The surface covered by this antibody Fv took in both ends of the target chain, some strands, and the loops and helices beside them, a mix of acidic and nonpolar side chains. The target was a polysaccharide deacetylase family protein from Nocardiopsis rhodophaea, possibly just one domain of it. Every structure and outcome here was computed, and none was checked by experiment.

Target sequence: MDTDDPVVFLTIDDGATRDPKMADVLKEAGVPATFFLTDQYVREDADFFRRLRDATGSQIENHTLDHPDLKSQSADEQRRQICATSDNYEEEFGRRPTLLRPPYGSFDDDTLRAAAECGATHVVHWSAEIANGKIQFASGDRLRAGDIVLMHFREQFREDVDRFAEEAEKSGLKPALLEDYLT

Starting Fv: VH: EVQLVESGGGVVQPGGSLRLSCVASGFTRGVYRTNWVRQAPGKGLEWVAFVRDVGNEKYYAESVRGRFTISRDDSKNTVFLQMDSLRPEDTAIYYCAKDYLLLGVIMLPDDRIHWGQGTLVTVSS VL: QSALTQPASVSGSPGQSITISCTGTTSDVGRFDYVSWYQQHPGKAPKAIIFDVSRRASGISNRFSGSKFGNTASLTISGLQAEDEADYYCAAYDRDLRWLFGGGTKVTVL

Structure prediction before any mutation:
């Protein structure tokens, strides 16, 4: 991440579990987040994600229509997966996504070309992952300034957000919105 | 058009010192790192050290730890490699290379990796 | 010796396809999708040809392709030409994001 600021970013994938208390969890932790939503879950309850975004200072971004491994798909199918999602979110949420997270972190040249054609300015992976209250780092053994942390919409949402906030505090880092630091 | 230019190579006796420079031009602001990579005559590539272009993280190969120091001067867009206690096995062409390692981000579009032309260091009696 | 294992040499005839392997561990090649490939002609600096496993650098022919399965990355050169005769290095990152290089592969065009 291109910054000297002592910040760290929470990103939350998919949208499979939708608990009304998730907004409170993020607000109590003081953590805005980037939501890489899969369109199939957005179609189940778009209002939930709109309210979650607005209540927490968060943002909605592209995680494809139905979560395929993009490298195993044709260039045309990759473009459909990415563009249709961005089109749907522009209509639904009033803003076209500028970020794509490929499912499984899996991409190739066709993915990057499709993402750019569909309006993305960045493809986003992660440098740490939290699951079931436990954190794994891509490098080292602590969060560093600019780290992008992956978690998912799961039953352990509170445990995972709390772990993110704990690790950020241990490293003297402030949670921030990824989109504010990408230009 | 981006460019990396190394300088400061030369012939030095064992135990001596040299300071290499890598001047960068044409790079857009980003999370690039500046690396030194060396190649001994007839050998492969060996990573030596890097420093981030922003912040102050520095890392060294074990073979040079304690003898080499990487640093930068942002006002001159220059990265340095101070090489002390030089040994014959440090004889190599030293390349400056910029990569951006965006832990979790790929900017679209961008070529990620750039190399300079190298500067020769010879350590011999 | 080298952090990543490559064959010492590979040869082929003009028009053939060849593949160069690059084997690491779950801590590097298997951990990140940041595998890159460099071409180096004699007396020249290395030139990036593939990065991020399969992304071709600007100006690189689509005859060059990259892939990865498990802890092994591969560079394939199709339609082999005389100008492809060079040394090829793979690179990856360790857990501390230090650059790891393979030992290099000399490609010979017969």
């Amino acid at each position: 991440m291109d910054t000297d600021d002592p910040v760290v970013f929470l990103t939350i994938d998919d949208g499979a579990t939708r608990d009304p208390k998730m907004a409170d969890v993020l607000k109590e932790a003081g953590v805005p987040a980037t939501f890489f939503l899969t369109d199939q879950y957005v179609r189940e309850d778009a209002d939930f994600f709109r309210r979650l975004r607005d209540a927490t200072g968060s943002q909605i971004e592209n995680h494809t229509l139905d979560h395929p491994d993009l490298k195993s798909q044709s260039a045309d199918e990759q473009r459909r997966q990415i563009c249709a999602t961005s089109d749907n979110y522009e209509e639904e949420f009033g803003r076209r996504p500028t970020l794509l997270r490929p499912p499984y972190g899996s991409f190739d040249d066709d993915t990057l070309r499709a993402a750019a054609e569909c309006g993305a300015t960045h493809v986003v992976h992660w440098s740490a992952e939290i699951a079931n209250g436990k954190i794994q780092f891509a490098s080292g053994d602590r969060l560093r300034a600019g780290d992008i942390v992956l978690m998912h919409f799961r039953e352990q949402f509170r445990e995972d957000v709390d772990r993110f906030a704990e690790e950020a505090e241990k490293s003297g880092l402030k949670p921030a919105l990824l989109e504010d630091y990408l230009t | 058009e981006v460019q990396l230019v190394e300088s400061g190579g030369g012939v030095v006796q064992p135990g001596g010192s040299l300071r290499l420079s890598c001047v960068a031009s044409g790079f857009t602001r980003g999370v690039y790192r500046t690396n030194w990579v060396r190649q001994a005559p007839g050998k492969g590539l060996e990573w030596v050290a890097f420093v981030r272009d922003v912040g102050n993280e520095k890392y060294y190969a074990e073979s040079v730890r304690g003898r080499f120091t990487i640093s930068r001067d942002d006002s001159k867009n220059t990265v340095f490699l101070q090489m002390d206690s030089l040994r014959p096995e440090d004889t190599a062409i030293y390349y400056c290379a910029k990569d951006y390692l965006l832990l979790g981000v790929i900017m679209l579009p961008d070529d990620r990796i750039h190399w300079g032309q190298g500067t020769l260091v010879t350590v011999s009696s | 010796q080298s952090a990543l294992t490559q064959p010492a040499s590979v040869s082929g005839s003009p028009g053939q396809s060849i593949t160069i392997s690059c084997t690491g561990t779950t801590s590097d090649v298997g951990r990140f999708d940041y595998v890159s490939w460099y071409q180096q002609h004699p007396g020249k600096a290395p030139k990036a040809i593939i990065f991020d496993v399969s992304r071709r650098a600007s100006g690189i022919s689509n005859r060059f392709s990259g892939s990865k399965f498990g802890n092994t990355a591969s560079l394939t050169i199709s339609g082999l030409q005389a100008e492809d005769e060079a040394d090829y290095y793979c690179a990856a990152y360790d857990r501390d994001l230090r650059w790891l290089f393979g030992g290099g592969t000399k490609v010979t065009v017969l």

H: and L: mark the binder's heavy and light chains, and residues without a prefix belong to the target. Numbering runs sequentially along each chain, with no antibody scheme. Each mutant was built on and compared with the best design so far, called the reference. At first that was the starting Fv, which the model could not place on the target with confidence.

When H:G30D and L:L97M were introduced into the reference, predicted binding held steady. These replacements put an acid in CDR-H1 and a more flexible nonpolar side chain in CDR-L3. Neither design had a reliable pose, so there were no contacts to compare, and the reference stayed.

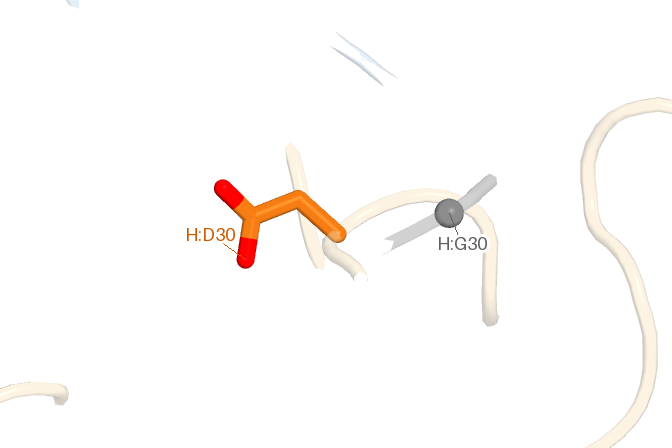
H:G30D with the old binder laid onto the new pose and no target residue near enough to draw; close-ups show old side chains in gray, new ones in orange and target residues in blue. In every panel, a dashed line is a polar contact in that particular model; the text goes by what most predictions agree on, which may be fewer bonds.

H:L103V with H:L108I: no change in predicted binding. Both CDR-H3 leucines became beta-branched residues that were still hydrophobic. The placement remained uncertain, and the pair was set aside.

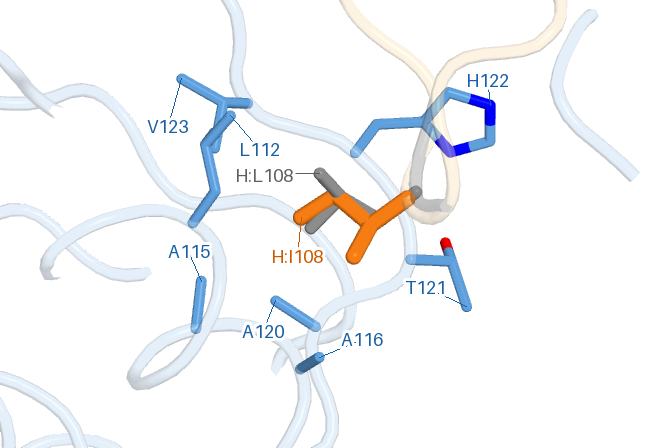
H:L108I with target Leu112, Ala115, Ala116 and Ala120 through Val123.

The model said H:L103E with H:I106D weakened the interface. Two nonpolar CDR-H3 residues became acids, and the mutant was discarded. Carboxylates are costly to bury and the target is itself rich in acids, so either effect could have contributed, though no dependable pose showed it.

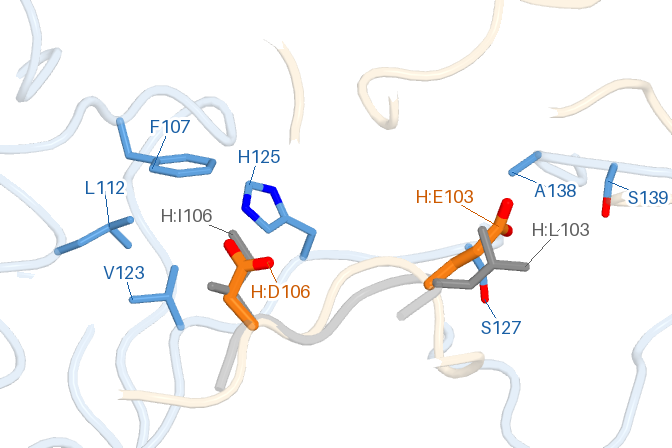
H:I106D and H:L103E with target Phe107, Leu112, Val123, His125 and Ser127.

In simulations of the complex, the mutant carrying H:Y59F and H:L103T was predicted to bind about as favorably as the reference. This one did yield contacts to read. H:Phe59, a CDR-H2 ring now lacking its hydroxyl, made no consistent contact, while H:Thr103 formed a backbone-to-backbone hydrogen bond with Ser127. That bond did not involve the threonine side chain and came with no overall gain, so neither replacement was kept.

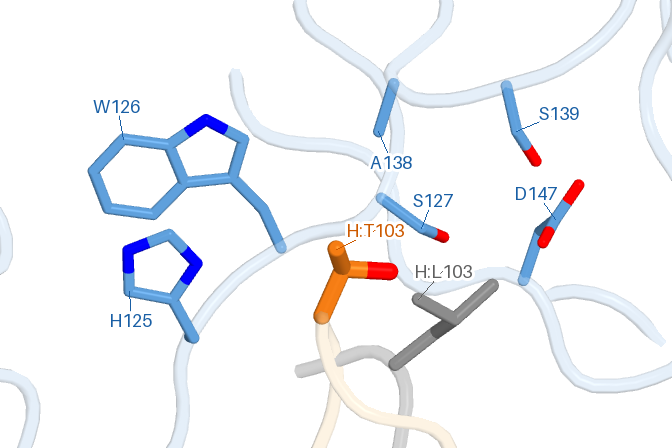
H:L103T with target His125, Trp126, Ser127, Ala138, Ser139 and Asp147.

H:E57Q with L:D96S was likely a wash. Removing a negative charge from each of CDR-H2 and CDR-L3 might be expected to suit an acidic target, but the pose stayed unresolved and the reference was unchanged.

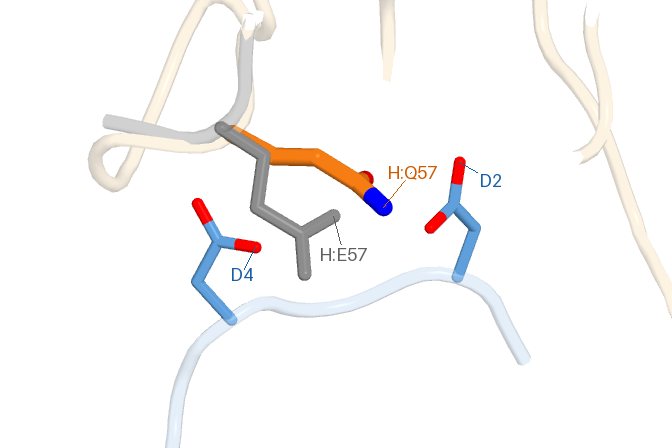
H:E57Q with target Asp2 and Asp4, the old binder laid onto the new pose.

When H:G104S, H:V105T, H:L108D and L:D96E went into the binder, predicted affinity fell. The heavy-chain replacements all made CDR-H3 more polar, while the light-chain one only lengthened an acid. Loss of nonpolar surface was a plausible cause, but with no trustworthy pose the blame could not be divided. All four were dropped.

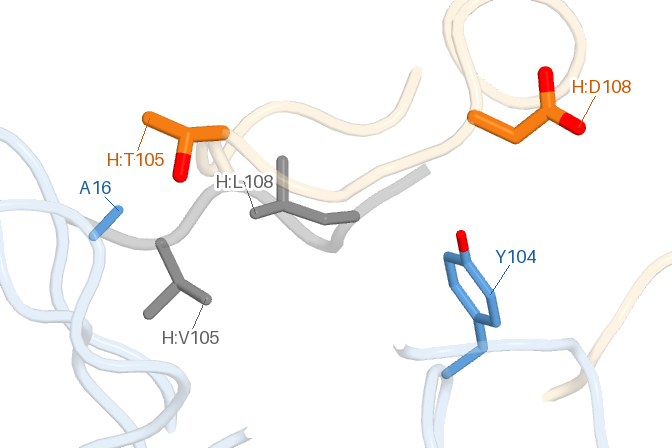
H:L108D and H:V105T with target Ala16 and Tyr104, the old binder laid onto the new pose.

With H:L108S and L:R31F introduced, modelled binding declined, and the mutant was rejected. CDR-L1 traded a charge for an aromatic ring, and H:108 again lost its hydrophobic side chain. No contacts could be assigned, but serine and aspartate there had now both accompanied losses, whereas isoleucine had not.

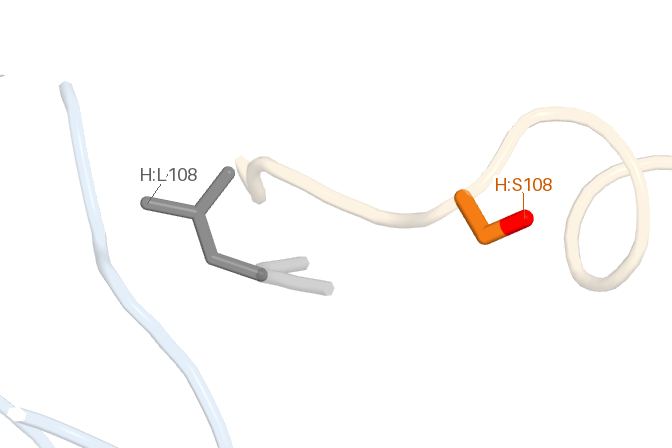
H:L108S with the old binder laid onto the new pose and no target residue near enough to draw.

H:L108I with L:R95A: predicted binding about the same. Trimming an arginine from CDR-L3 and rebranching the leucine left the pose unsettled, and the reference stood. This second neutral result with isoleucine suggested that H:108 needed nonpolar bulk more than an exact shape.

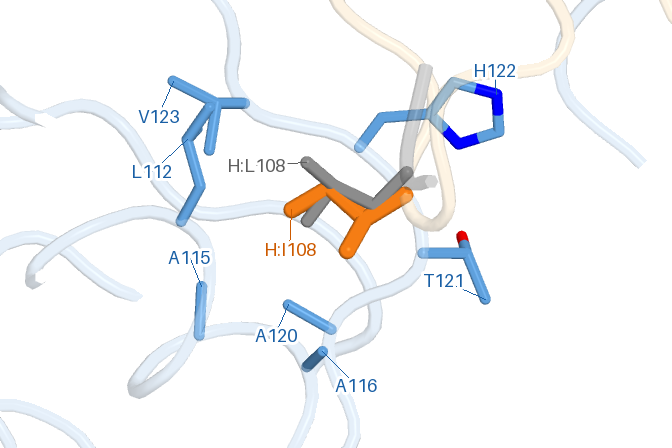
H:L108I with target Leu112, Ala115, Ala116, Thr121, His122 and Val123.

The model said H:V31N, H:M107L, L:F32I and L:R55F together left binding much as it was. They added an amide to CDR-H1, swapped nonpolar residues in CDR-H3 and CDR-L1, and removed a charge from CDR-L2. With no firm placement, small effects could not be told from cancelling ones, and none was retained.

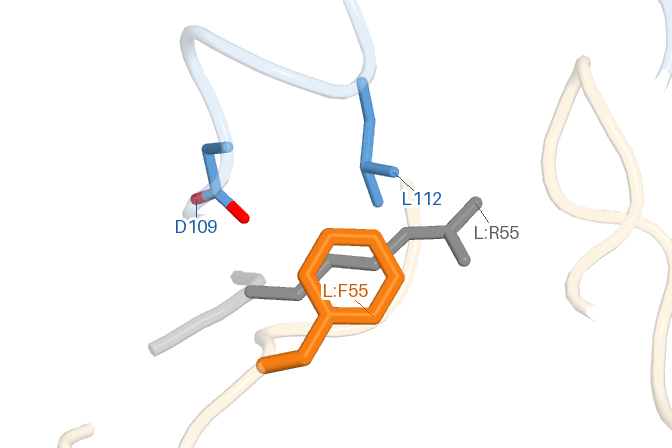
L:R55F with target Asp109 and Leu112.

In simulations, the mutant with H:G104K and H:V105R was predicted to bind less favorably than the reference, and it was discarded. Two long, positive side chains replaced small, uncharged ones in CDR-H3. There were no reliable contacts to explain it, but I would infer that this stretch suited positive charge no better than negative.

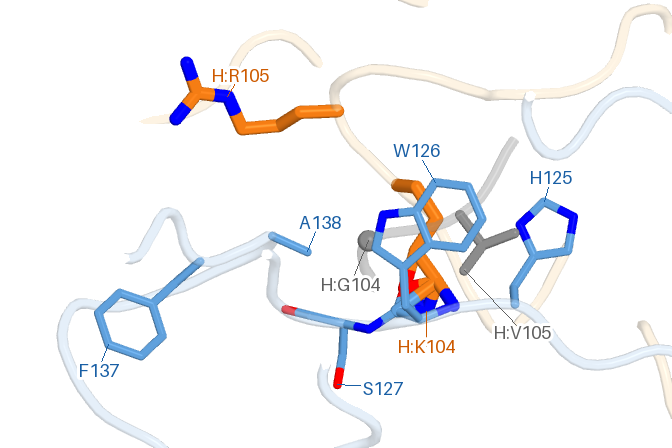
H:V105R and H:G104K with target His125, Trp126, Ser127, Phe137 and Ala138, the old binder laid onto the new pose.

H:G104I with H:I106L was likely a setback, so it too was dropped. Both new side chains were hydrophobic, so greasiness alone was evidently not enough. Bulk at H:104 or altered branching at H:106 may have mattered, though the pose was too uncertain to say.

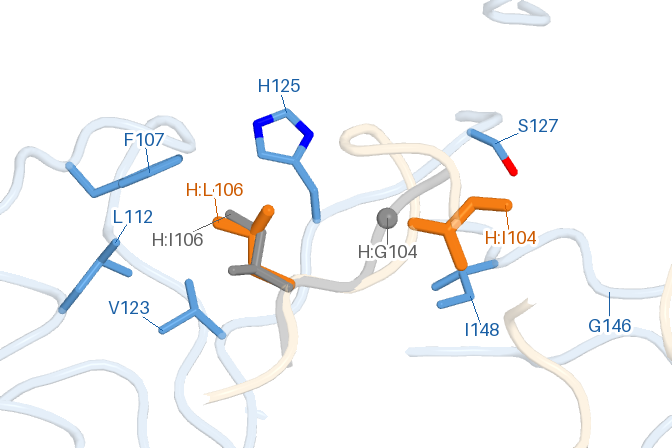
H:I106L and H:G104I with target Phe107, Leu112, Val123, His125, Gly146 and Ile148.

When H:G30K and H:V54I were put into the binder, predicted affinity rose, and this mutant became the reference. Where there had been no dependable pose, H:Ile54 in CDR-H2 now rested against Ala145 in a loop and Tyr181 in the C-terminal helix. H:Lys30 only grazed Tyr181. Isoleucine has one more carbon than valine and may have filled that nonpolar patch better, although the two replacements were not tested separately.

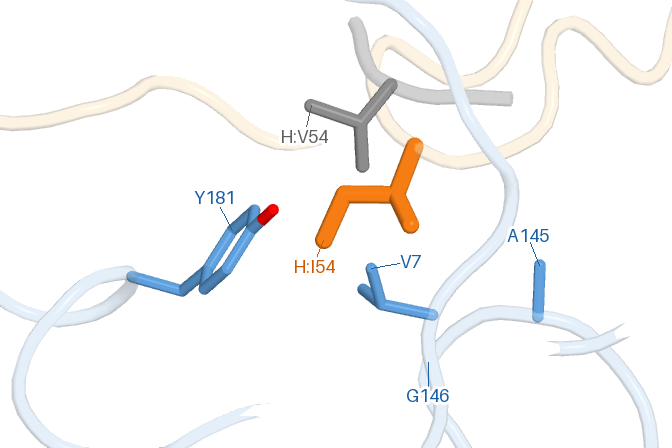
H:V54I with target Val7, Ala145, Gly146 and Tyr181, the old binder laid onto the new pose.

When H:L103F and H:I106L were introduced into this reference, predicted binding declined sharply. H:Leu103 had only brushed Ile148, but H:Ile106 had packed against Phe107 and hydrogen bonded, backbone to backbone, with Val123 in a strand. The mutant lost the confident pose and was rejected. Beta-branched residues favor an extended backbone, which might explain why leucine at H:106 had twice accompanied a loss, but the larger ring at H:103 could also have interfered.

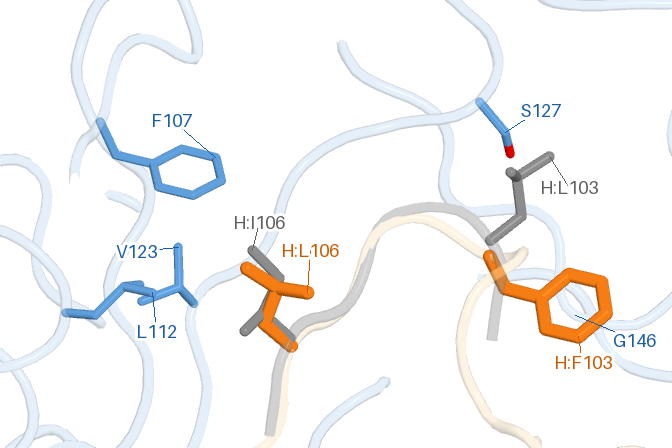
H:I106L and H:L103F with target Phe107, Leu112, Val123, Ser127 and Gly146.

H:K30L, H:R52I, H:I54S and H:I106A: a far worse binder by prediction. Beyond altering the light touch of H:Lys30 on Tyr181, these removed the arginine that hydrogen bonded to the Ala145 backbone and shrank the isoleucines lying against Ala145, Tyr181 and Phe107. No reliable pose survived. Several anchors went at once, so none could be singled out, and the reference stayed.

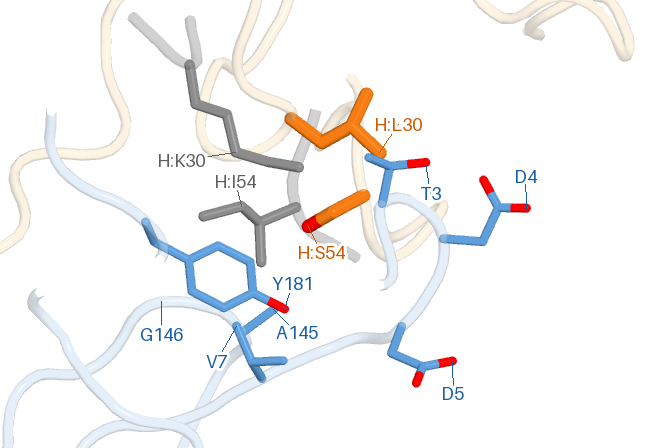
H:I54S and H:K30L with target Thr3, Asp4, Asp5, Val7, Ala145, Gly146 and Tyr181.

The model said H:L102N with H:G104A strengthened the interface, and both were carried forward. H:Leu102 had leaned on Gly146, whereas the asparagine had no lasting contact. H:Ala104 kept the glycine's backbone hydrogen bond with His125 and added packing against Ile148. A methyl group may have been all that fitted usefully, since serine, lysine and isoleucine there had each appeared in losing mutants.

Contacts also appeared elsewhere. H:Lys30 formed a salt bridge with Asp5, the H:Gly55 backbone hydrogen bonded to that same residue, and framework H:Ser71 met Asp2. The gain may therefore have come partly from a broader adjustment of the fit.

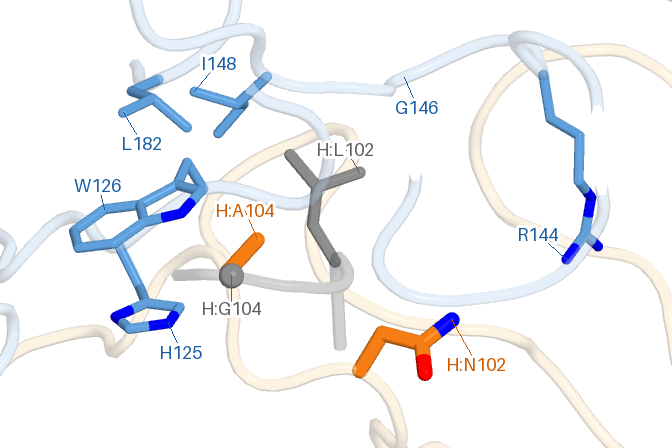
H:G104A and H:L102N with target His125, Trp126, Arg144, Gly146, Ile148 and Leu182.

In simulations, the mutant with H:K30G, H:D53S, H:Y100F and H:P109E was predicted to bind far more favorably, and it became the reference. In CDR-H3, H:Phe100 packed against Leu182 and H:Glu109 against Ala116, where the tyrosine and proline had made no steady contact. Losing the hydroxyl may have let the ring settle on a nonpolar neighbor. H:Ser53 skimmed Asp5 as the aspartate had, presumably without the charge repulsion.

Restoring H:Gly30 gave up the salt bridge with Asp5 and most of the contact with Tyr181. The salt bridges from H:Glu57 to Arg144 and H:Arg72 to Asp5 went too, as did the earlier hydrogen bond from H:Gly55 to Asp5. Those interactions were apparently dispensable, though no single replacement could claim the gain.

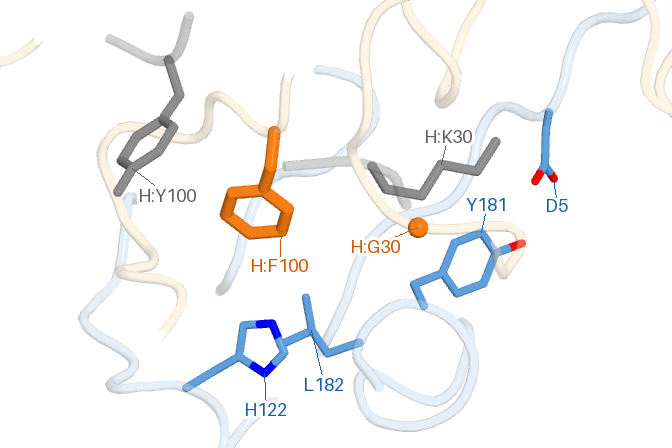
H:K30G and H:Y100F with target Asp5, His122, Tyr181 and Leu182.

H:R29K with H:I54T was likely a major setback. H:Arg29 had lain against Tyr181, and H:Ile54 had nestled among Val7, Phe9, Ala145, Gly146 and Tyr181. The mutant could no longer be placed with confidence and was discarded. Threonine kept the branching but was smaller and polar, echoing the loss with serine. Lysine kept the charge but lacked arginine's flat guanidinium group, so it may have shared the blame.

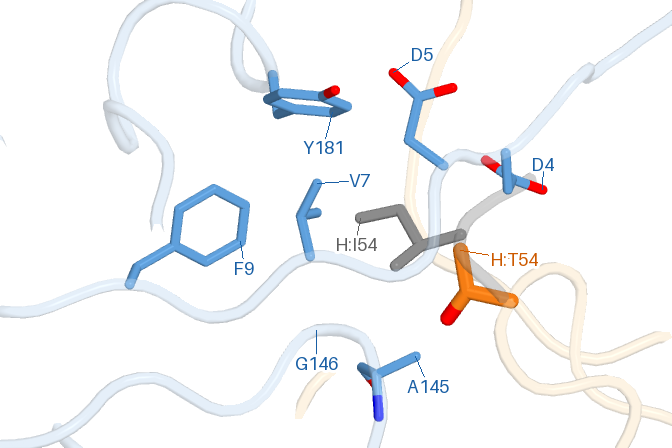
H:I54T with target Asp4, Asp5, Val7, Phe9, Ala145, Gly146 and Tyr181.

The best design overall carried H:D53S, H:V54I, H:Y100F, H:L102N, H:G104A and H:P109E, with glycine back at H:30 and the light chain unchanged. It was predicted to bind far better than the start, through a confidently modelled interface.

Final Fv: VH: EVQLVESGGGVVQPGGSLRLSCVASGFTRGVYRTNWVRQAPGKGLEWVAFVRSIGNEKYYAESVRGRFTISRDDSKNTVFLQMDSLRPEDTAIYYCAKDFLNLAVIMLEDDRIHWGQGTLVTVSS VL: QSALTQPASVSGSPGQSITISCTGTTSDVGRFDYVSWYQQHPGKAPKAIIFDVSRRASGISNRFSGSKFGNTASLTISGLQAEDEADYYCAAYDRDLRWLFGGGTKVTVL

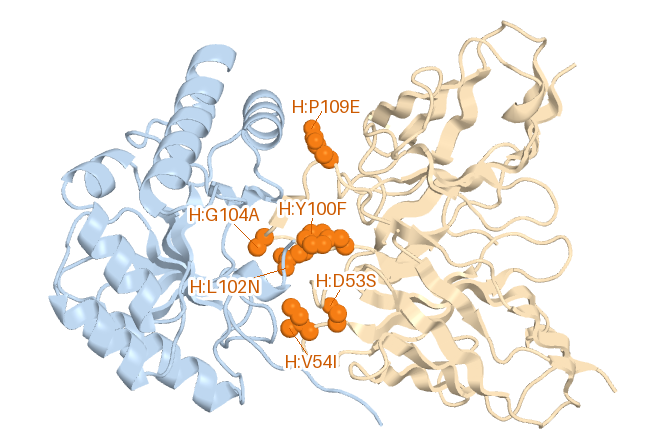
The whole final complex, with the target in pale blue, the binder in pale orange and side chains that differ from the start as orange spheres.

The predictions favored a heavy-chain interface built on nonpolar packing and backbone pairing. In CDR-H3, the backbones of H:Ala104, H:Ile106 and H:Leu108 hydrogen bonded to His125, Val123 and Thr121, much like an added strand. That stretch seemed to want a small alanine at H:104 against His125 and Trp126, valine at H:105 against His122 and Leu182, and isoleucine at H:106 against Phe107 and Leu112. A large aliphatic residue suited H:108, beside the helix bearing Leu112, Ala115 and Ala116, and phenylalanine at H:100 covered Leu182.

The other main anchor was H:Ile54 in the hydrophobic patch around Val7, Phe9 and Tyr181, supported by H:Arg52 bonding to the Ala145 backbone, H:Arg29 on Tyr181 and H:Thr28 bonding to Thr183. Polar groups belonged along the target's acidic N-terminus. There H:Asn56 hydrogen bonded to Asp2, H:Lys58 formed a salt bridge with it, H:Gly55 paired backbone to backbone with Asp5, and framework H:Ser71 through H:Asp74 lay along Met1 to Thr3.

The predictions argued against small polar residues at H:54 or H:108, charges from H:103 through H:106, bulk at H:104, and replacing H:Ile106 even with leucine. Because the replacements always came in groups, these preferences remained inferences, but they favored preserving the close nonpolar fit and backbone hydrogen bonds over collecting salt bridges.